# Fitting a helical minibinder to SsrA-binding protein

How do you grip a surface where greasy side chains and exposed backbone lie among positive charges? That was the problem posed by this site on SsrA-binding protein from Chloroflexota. Covering it meant displacing water from polar and nonpolar groups alike.

The target sequence was: MESKILASNKSAKRDFEILKYFEAGLSLLGPEVKSIRQGNISIRESYARIVNNEVFLFNCHIAITGKHQFNDIESKRSKKLLLNKKEITFLKKETQSKNLTLVPIKIYSKKHILKIEIGLARGKKKYEKRKVIIERERARESMRALKNNK

The 77-residue starting binder was: MTLKEAMKKLIEFAEKKYGKKGGKSFKEAIKEAKKLAEKEDPDSFDAAAQILYHLHNLKEDEDEFGELLQRVLEAAQ

Predicted structure:
């Protein structure tokens, strides 16, 4: 039954008030799966955004292990999160109409299945002061990342 | 049965069971899983199985598809 935590965003609850949690899958490449299972992943600087009715994880760093590096796979490649349509529709509404954000919480393994927990969250004082600037930068970064995604 | 043969059967079951009924997102997931499986290495098979698991939602499924999926996941470790 028990899950194995492979990465956590320790500052998430410090910087955000988490209103609701969601569990999602991740669409990954073979070398990425291997590295994640070894714990060679950081989500500290990552964020999630809804683009074209899909949820993507950006700025998630996966350190490559093994004899071949990600020569044609960028370590911060955007990763599609696997959620059902009802969940995506709800998250899209909440983030747009209530000005909430999606915060990666942890990545874990349960019976060999890789999962990510994301939080629908309200930023605390520090985040709210700079939200407009942060969201503009993330919008630009995510668009660029998706154009380079293979 | 080899890991390659198990993965091929898993994809065939997914296409048969959900290919016409699953809609566009499921068809895209099967396409992604096939692309990963073409590399024929355990890590890529693992990645393909992850996609198929989450779209099928086999958490409580006890059918043949779920059992085959679990075999692939374990063998790819």
């Amino acid at each position: 039954m028990e899950s194995k935590i492979l990465a956590s965003n320790k500052s998430a609850k410090r910087d955000f008030e988490i209103l609701k949690y969601f569990e999602a899958g991740l669409s990954l490449l073979g070398p990425e799966v291997k590295s994640i299972r070894q714990g060679n992943i950081s989500i500290r600087e990552s964020y999630a955004r809804i683009v074209n009715n899909e949820v993507f994880l950006f700025n998630c760093h996966i350190a490559i292990t093994g004899k071949h590096q990600f020569n044609d796979i960028e370590s911060k490649r955007s990763k599609k999160l696997l959620l059902n349509k009802k969940e995506i529709t709800f998250l899209k509404k909440e983030t747009q109409s209530k000005n909430l954000t999606l915060v990666p919480i942890k990545i874990y393994s349960k019976k060999h299945i890789l999962k990510i927990e994301i939080g629908l969250a309200r930023g605390k004082k520090k985040y709210e002061k700079r939200k407009v600037i942060i969201e503009r930068e993330r919008a630009r970064e995510s668009m660029r990342a998706l154009k380079n995604n293979k | 049965m080899t890991l390659k043969e198990a993965m091929k059967k898993l994809i065939e079951f997914a296409e048969k069971k959900y290919g016409k009924k699953g809609g566009k997102s499921f068809k895209e997931a099967i396409k992604e899983a096939k692309k990963l499986a073409e590399k024929e290495d355990p890590d890529s098979f693992d990645a393909a199985a992850q996609i198929l698991y989450h779209l099928h939602n086999l958490k409580e499924d006890e059918d043949e598809f779920g059992e085959l999926l679990q075999r692939v996941l374990e063998a790819a470790q």

Every structure and every effect on binding that I describe was computed, and none was measured. A script chose the swaps, building each variant on the best design so far, which I call the incumbent.

## Helix 3 and the target's strands

The first variant was I51Y+H54W. Put simply, it was predicted to make the binder stick more tightly. In binder helix 3, His54 had rested on target Gly25 and Leu82. Trp54 also reached target Glu23, Ala24, Ile113 and Lys115, and hydrogen-bonded to the Leu114 backbone. Binder Tyr51 settled against target Ser27, which lost its hydrogen bond to binder Glu32. The broad indole plausibly covered the strands better, though neither swap was tested alone. Both were carried forward.

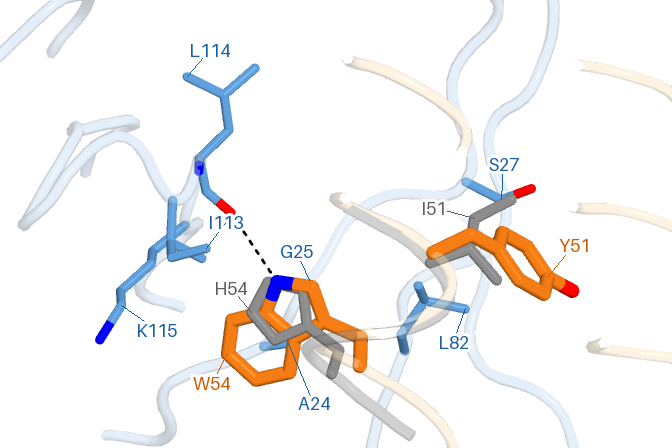
I51Y+H54W near target Gly25, Ser27, Leu82 and Leu114, with old side chains gray, new ones orange and target residues blue. Only one of the repeated predictions is pictured each time, with dashes for its possible hydrogen bonds; the discussion ignores those that don't recur across predictions.

If A47V+Q50R were made, binding would probably be severely compromised. Binder Ala47 had grazed target Leu28 through Gly30 and Val33, while binder Gln50 hydrogen-bonded to the backbone of target His112 and Leu114. This variant could not be placed reliably, so crowding by the larger side chains was only a guess.

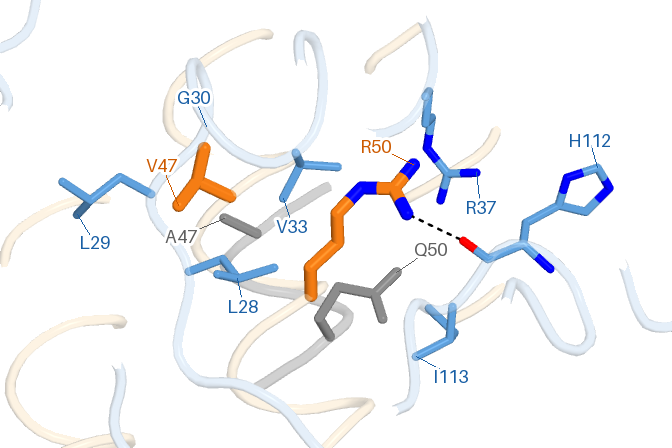
A47V+Q50R with target Leu29, Val33, Arg37 and His112.

Relative to the incumbent, A47V+E62Q seemed, in the model, to strongly disfavor complex formation. Binder position 62 made no lasting contact either way. Binder Val47 pressed against target Val33, while contacts with target Leu29 and Gly30 disappeared, along with binder Trp54's hydrogen bond. I inferred that a branched side chain might prop the helix away.

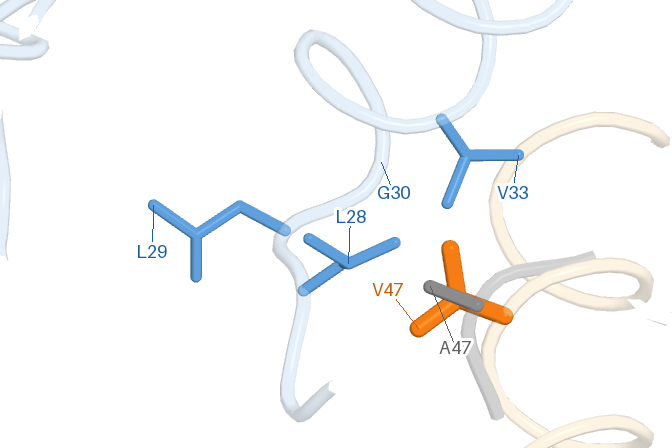
A47V beside target Leu28, Leu29, Gly30 and Val33.

## Helix 4 and the target's loop

In short, Q70R+L73G was predicted to loosen the binder's hold. In helix 4, binder Gln70 had hydrogen-bonded to the target's Lys111 backbone, but arginine found no stable partner. Binder Leu73 had covered target His112 and Ile113, whereas glycine only brushed His112. Added positive charge, lost packing or a floppier helix could each have contributed.

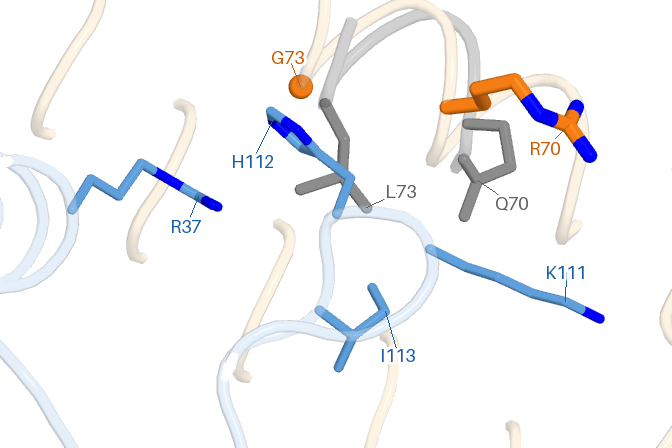
Q70R+L73G beside target Lys111, His112 and Ile113.

With L36F+Q70Y, binding was expected to suffer. Leu36, in binder helix 2, had leaned on target Leu29, and binder Gln70 had bonded to the loop backbone. Neither aromatic replacement engaged the target consistently, and binder Gln77 left target Arg37. Larger rings had bought no extra contact.

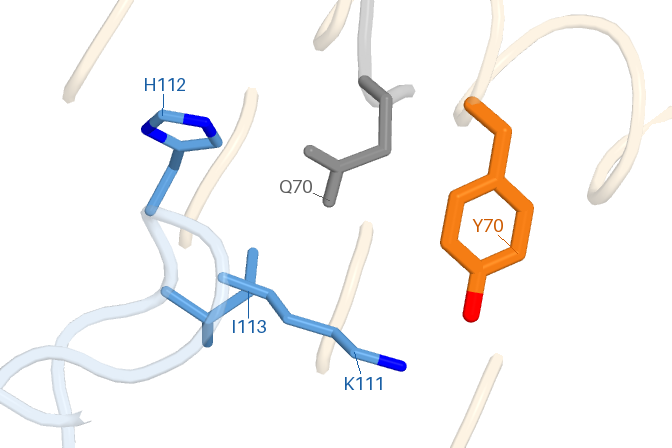
Q70Y near target Lys111, His112 and Ile113.

Against the incumbent, Q50I+L73W made the predicted complex far less favorable. Binder Ile50 touched target Val33 and Leu114, but its hydrocarbon side chain could not replace glutamine's hydrogen bonds. Binder Trp73 kept target His112 and lost Ile113, and binder Gln70's hydrogen bond went too. Covering backbone without offering it a polar partner may have been part of the cost.

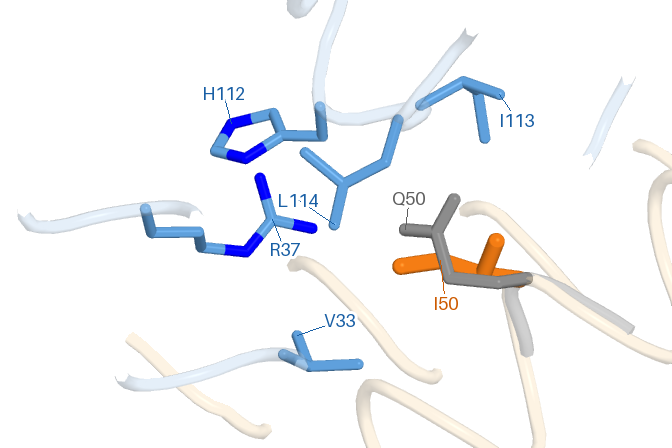
Q50I among target Val33, His112 and Leu114.

## Along the length of helix 3

Simply put, D43S+E62V+L73M was computed to make the binder stick less tightly. Binder Asp43 had met target Gly30 and Lys34 and hydrogen-bonded to His68; serine retained only Gly30. Binder Met73 held target Ile113 but released His112, binder Val62 stayed unengaged, and the bond to target Lys111 vanished. Several small losses may have added up.

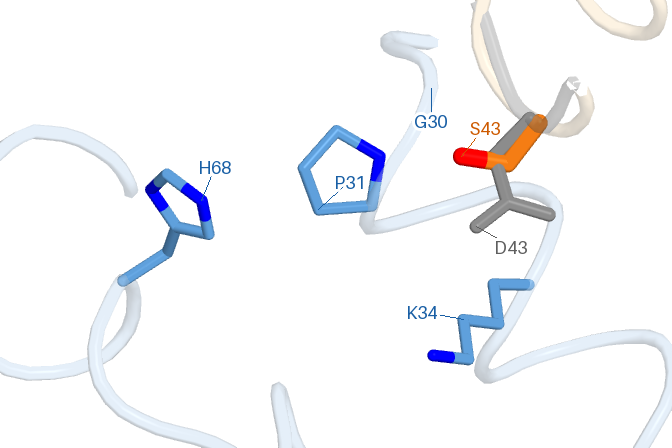
D43S with target Gly30, Pro31, Lys34 and His68.

Were W54A+Q77F made, binding would be expected to fall sharply. Alanine removed the binder's wide indole, and phenylalanine replaced the terminal glutamine that had lain against target Arg37 and His112. No dependable arrangement emerged. I suspected the missing indole, but the pair did not isolate it.

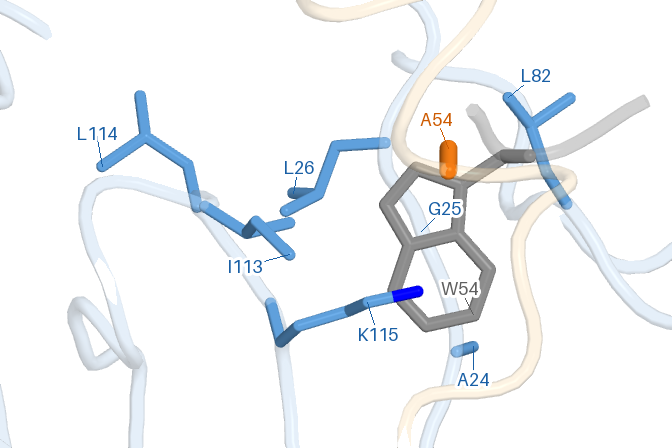
W54A facing target Gly25, Leu82, Ile113 and Lys115.

Compared with the incumbent, D46Y+A47I+Y51F was predicted to heavily disfavor association. The binder gave up Asp46, which had formed a salt bridge with target Arg37, gained bulk at position 47, and lost the hydroxyl of Tyr51 near target Ser27. Without a trustworthy placement, lost charge pairing and crowding both remained possible explanations.

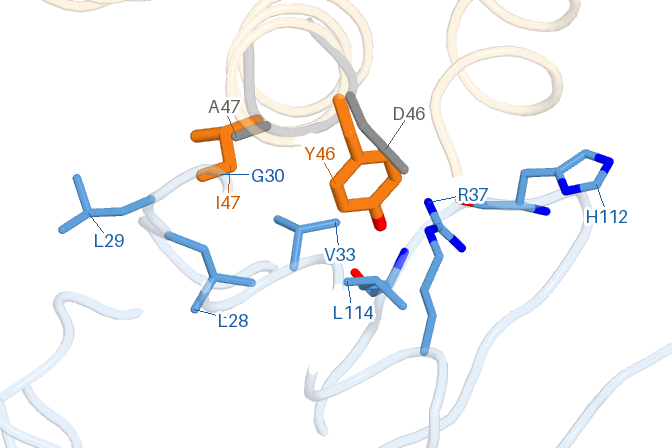
D46Y+A47I laid onto the earlier design's pose, near target Leu29, Val33 and Arg37.

## The rim of the interface

In plain terms, L36Y+K39E+F45I tightened predicted binding. None of the new binder residues held a lasting target contact, and position 36 let go of target Leu29. Elsewhere, binder Leu69 met target Ile113 and binder Gln70 leaned on target Lys111, yet binder Gln50 and Trp54 lost their bonds to target His112 and Leu114, respectively. The contacts did not readily explain the gain. All three swaps entered the incumbent.

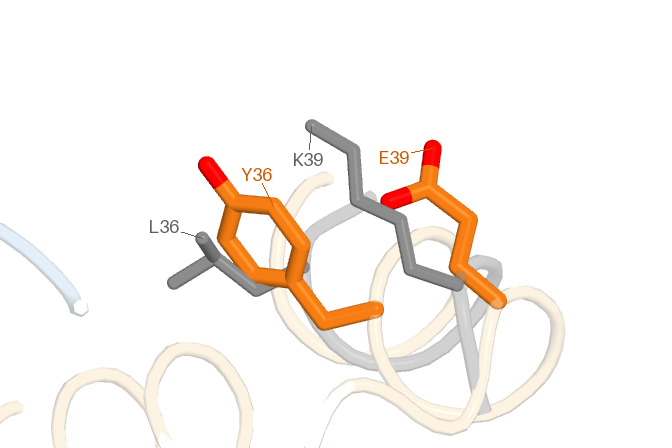
L36Y+K39E, with the old binder laid onto the new pose and no target residue close enough to draw.

## The face shared by helices 3 and 4

If Q50M+E62D+L69I were introduced, modelled binding would be weakened. Binder Met50 nestled against target Val33, Ile113 and Leu114 but lacked glutamine's bond to the backbone. Binder Ile69 only skimmed target Ile113, where leucine had packed, and binder Asp62 stayed clear. Gains elsewhere, including binder Trp54's restored hydrogen bond, apparently did not compensate.

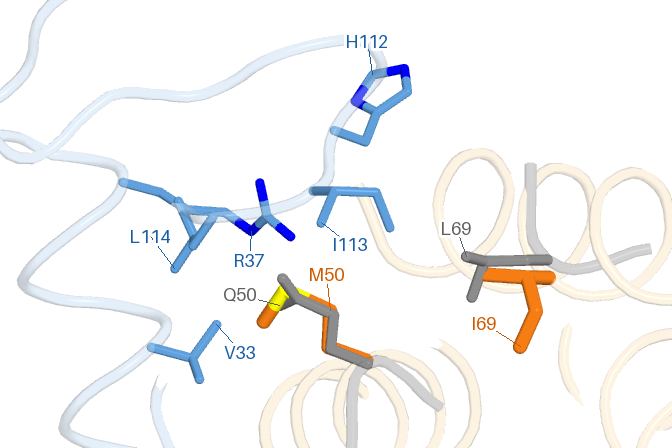
Q50M+L69I near target Val33, Ile113 and Leu114.

Relative to the incumbent, D43W+Y53V+N57F greatly disfavored the computed complex. Binder Trp43 still met target Gly30 and Lys34, and binder Val53 still met target Ile113, but Phe57, in a binder loop, lost asparagine's contact with target Asn84. Binder Tyr51 and Trp54 also shed packing, suggesting that the helix sat less snugly.

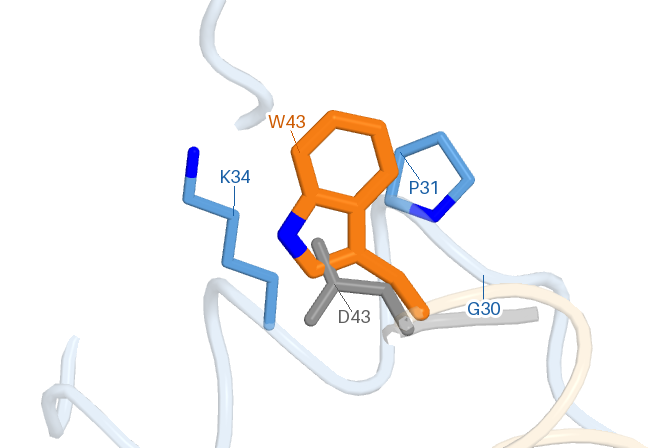
D43W beside target Gly30, Pro31 and Lys34.

Put simply, K9E+Y53F was predicted to strengthen the binder's grip. Position 9, in binder helix 1, stayed off the target, and binder Phe53 lay on target Ile113 as tyrosine had. Binder Gln50 and Trp54 regained their missing hydrogen bonds, although binder Gln70 left target Lys111. Dropping the hydroxyl may have suited the greasy neighbor, or the charge reversal may have suited a basic target. Both swaps were kept.

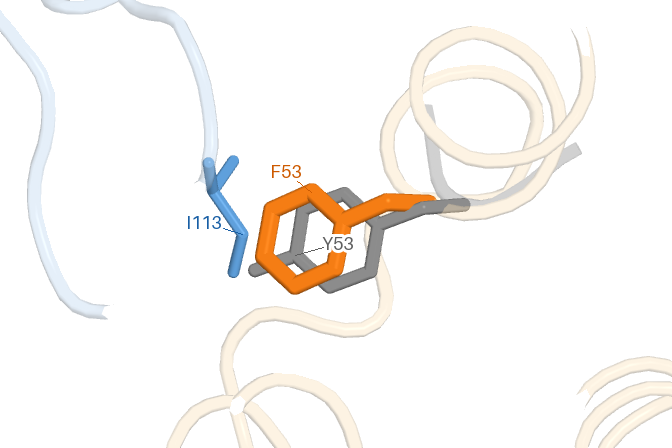
Y53F against target Ile113.

## The charged border

With D46L+Q70E, binding would probably be compromised, by the model's account. Binder Leu46 lost aspartate's salt bridge to target Arg37 and scarcely reached Val33, while binder Glu70 stayed against target His112. The broken ion pair was a plausible cost, despite a new one between binder Glu62 and target Lys110, but either swap could have been responsible.

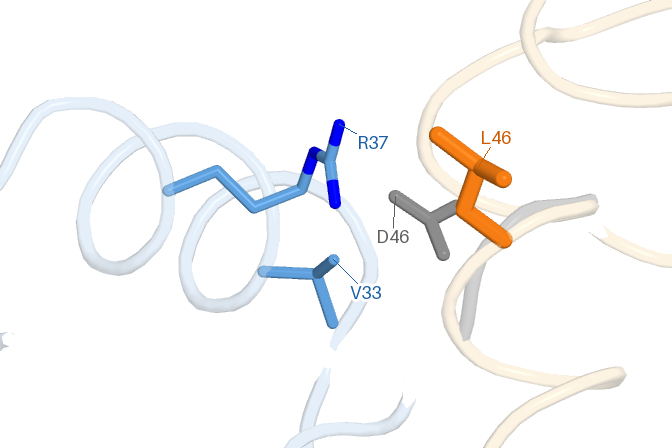
D46L beside target Val33 and Arg37.

Set against the incumbent, M7E+Q70E was predicted to hinder complex formation severely. Binder position 7 had no persistent target contact before or after, binder Glu70 still touched target His112, and binder Tyr36 even gained target Leu29. These contacts left the drop unexplained. Glutamate at position 7 might have disturbed the binder's own fold.

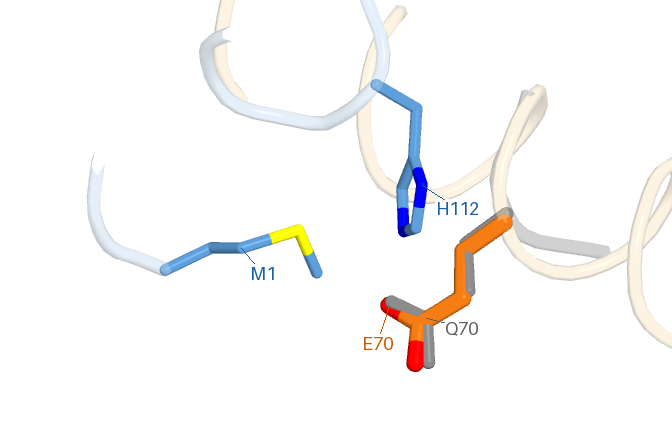
Q70E with target Met1 and His112.

In short, K59N+Q70S was expected to leave the binder sticking about as before. Binder Asn59 lost lysine's salt bridge to target Glu23, and binder Ser70 drew back from target His112. A new bridge from binder Glu62 to target Lys110 perhaps offset those losses. The incumbent stayed.

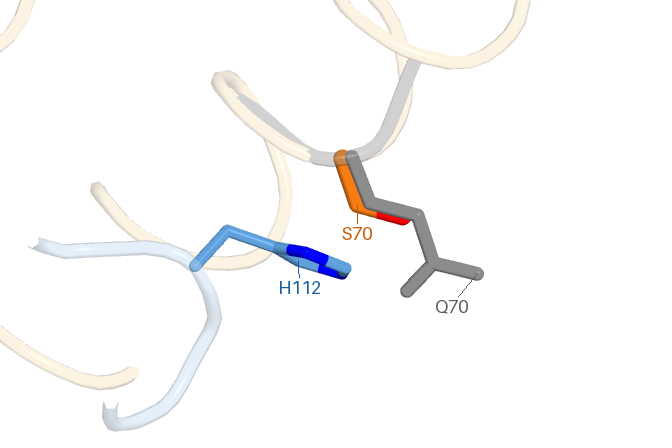
Q70S next to target His112.

## The interface as a whole

The best design carried K9E+L36Y+K39E+F45I+I51Y+Y53F+H54W. Its predicted binding was far better than the starting binder's, and its interface was modelled with confidence.

Its sequence was: MTLKEAMKELIEFAEKKYGKKGGKSFKEAIKEAKKYAEEEDPDSIDAAAQYLFWLHNLKEDEDEFGELLQRVLEAAQ

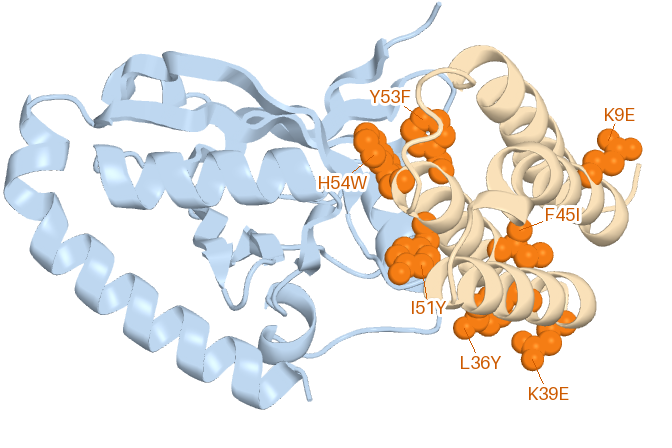
The final complex, with the target pale blue, the binder pale orange and side chains that differ from the start as orange spheres.

So what did this target want? With the caution that swaps always came in groups, the predictions favored an interface carried by binder helix 3. That meant a broad Trp54 across the target's strands, a Gln50 amide to pair with exposed backbone, a small Ala47, and an acidic Asp46 facing target Arg37. Binder Asp43 lay by target Lys34, and binder Tyr51 by target Leu82. Around target His112 and Ile113, the favored binder offered the hydrophobic Phe53, Phe65, Leu69 and Leu73, while its Glu62 and Asp63 paired with target lysines.

The predictions tolerated smaller polar residues at binder positions 59 and 70. They went against variants that enlarged position 47, replaced the amide at 50, stripped the ring from 54, removed the acid at 43 or 46, or put a charge at 70.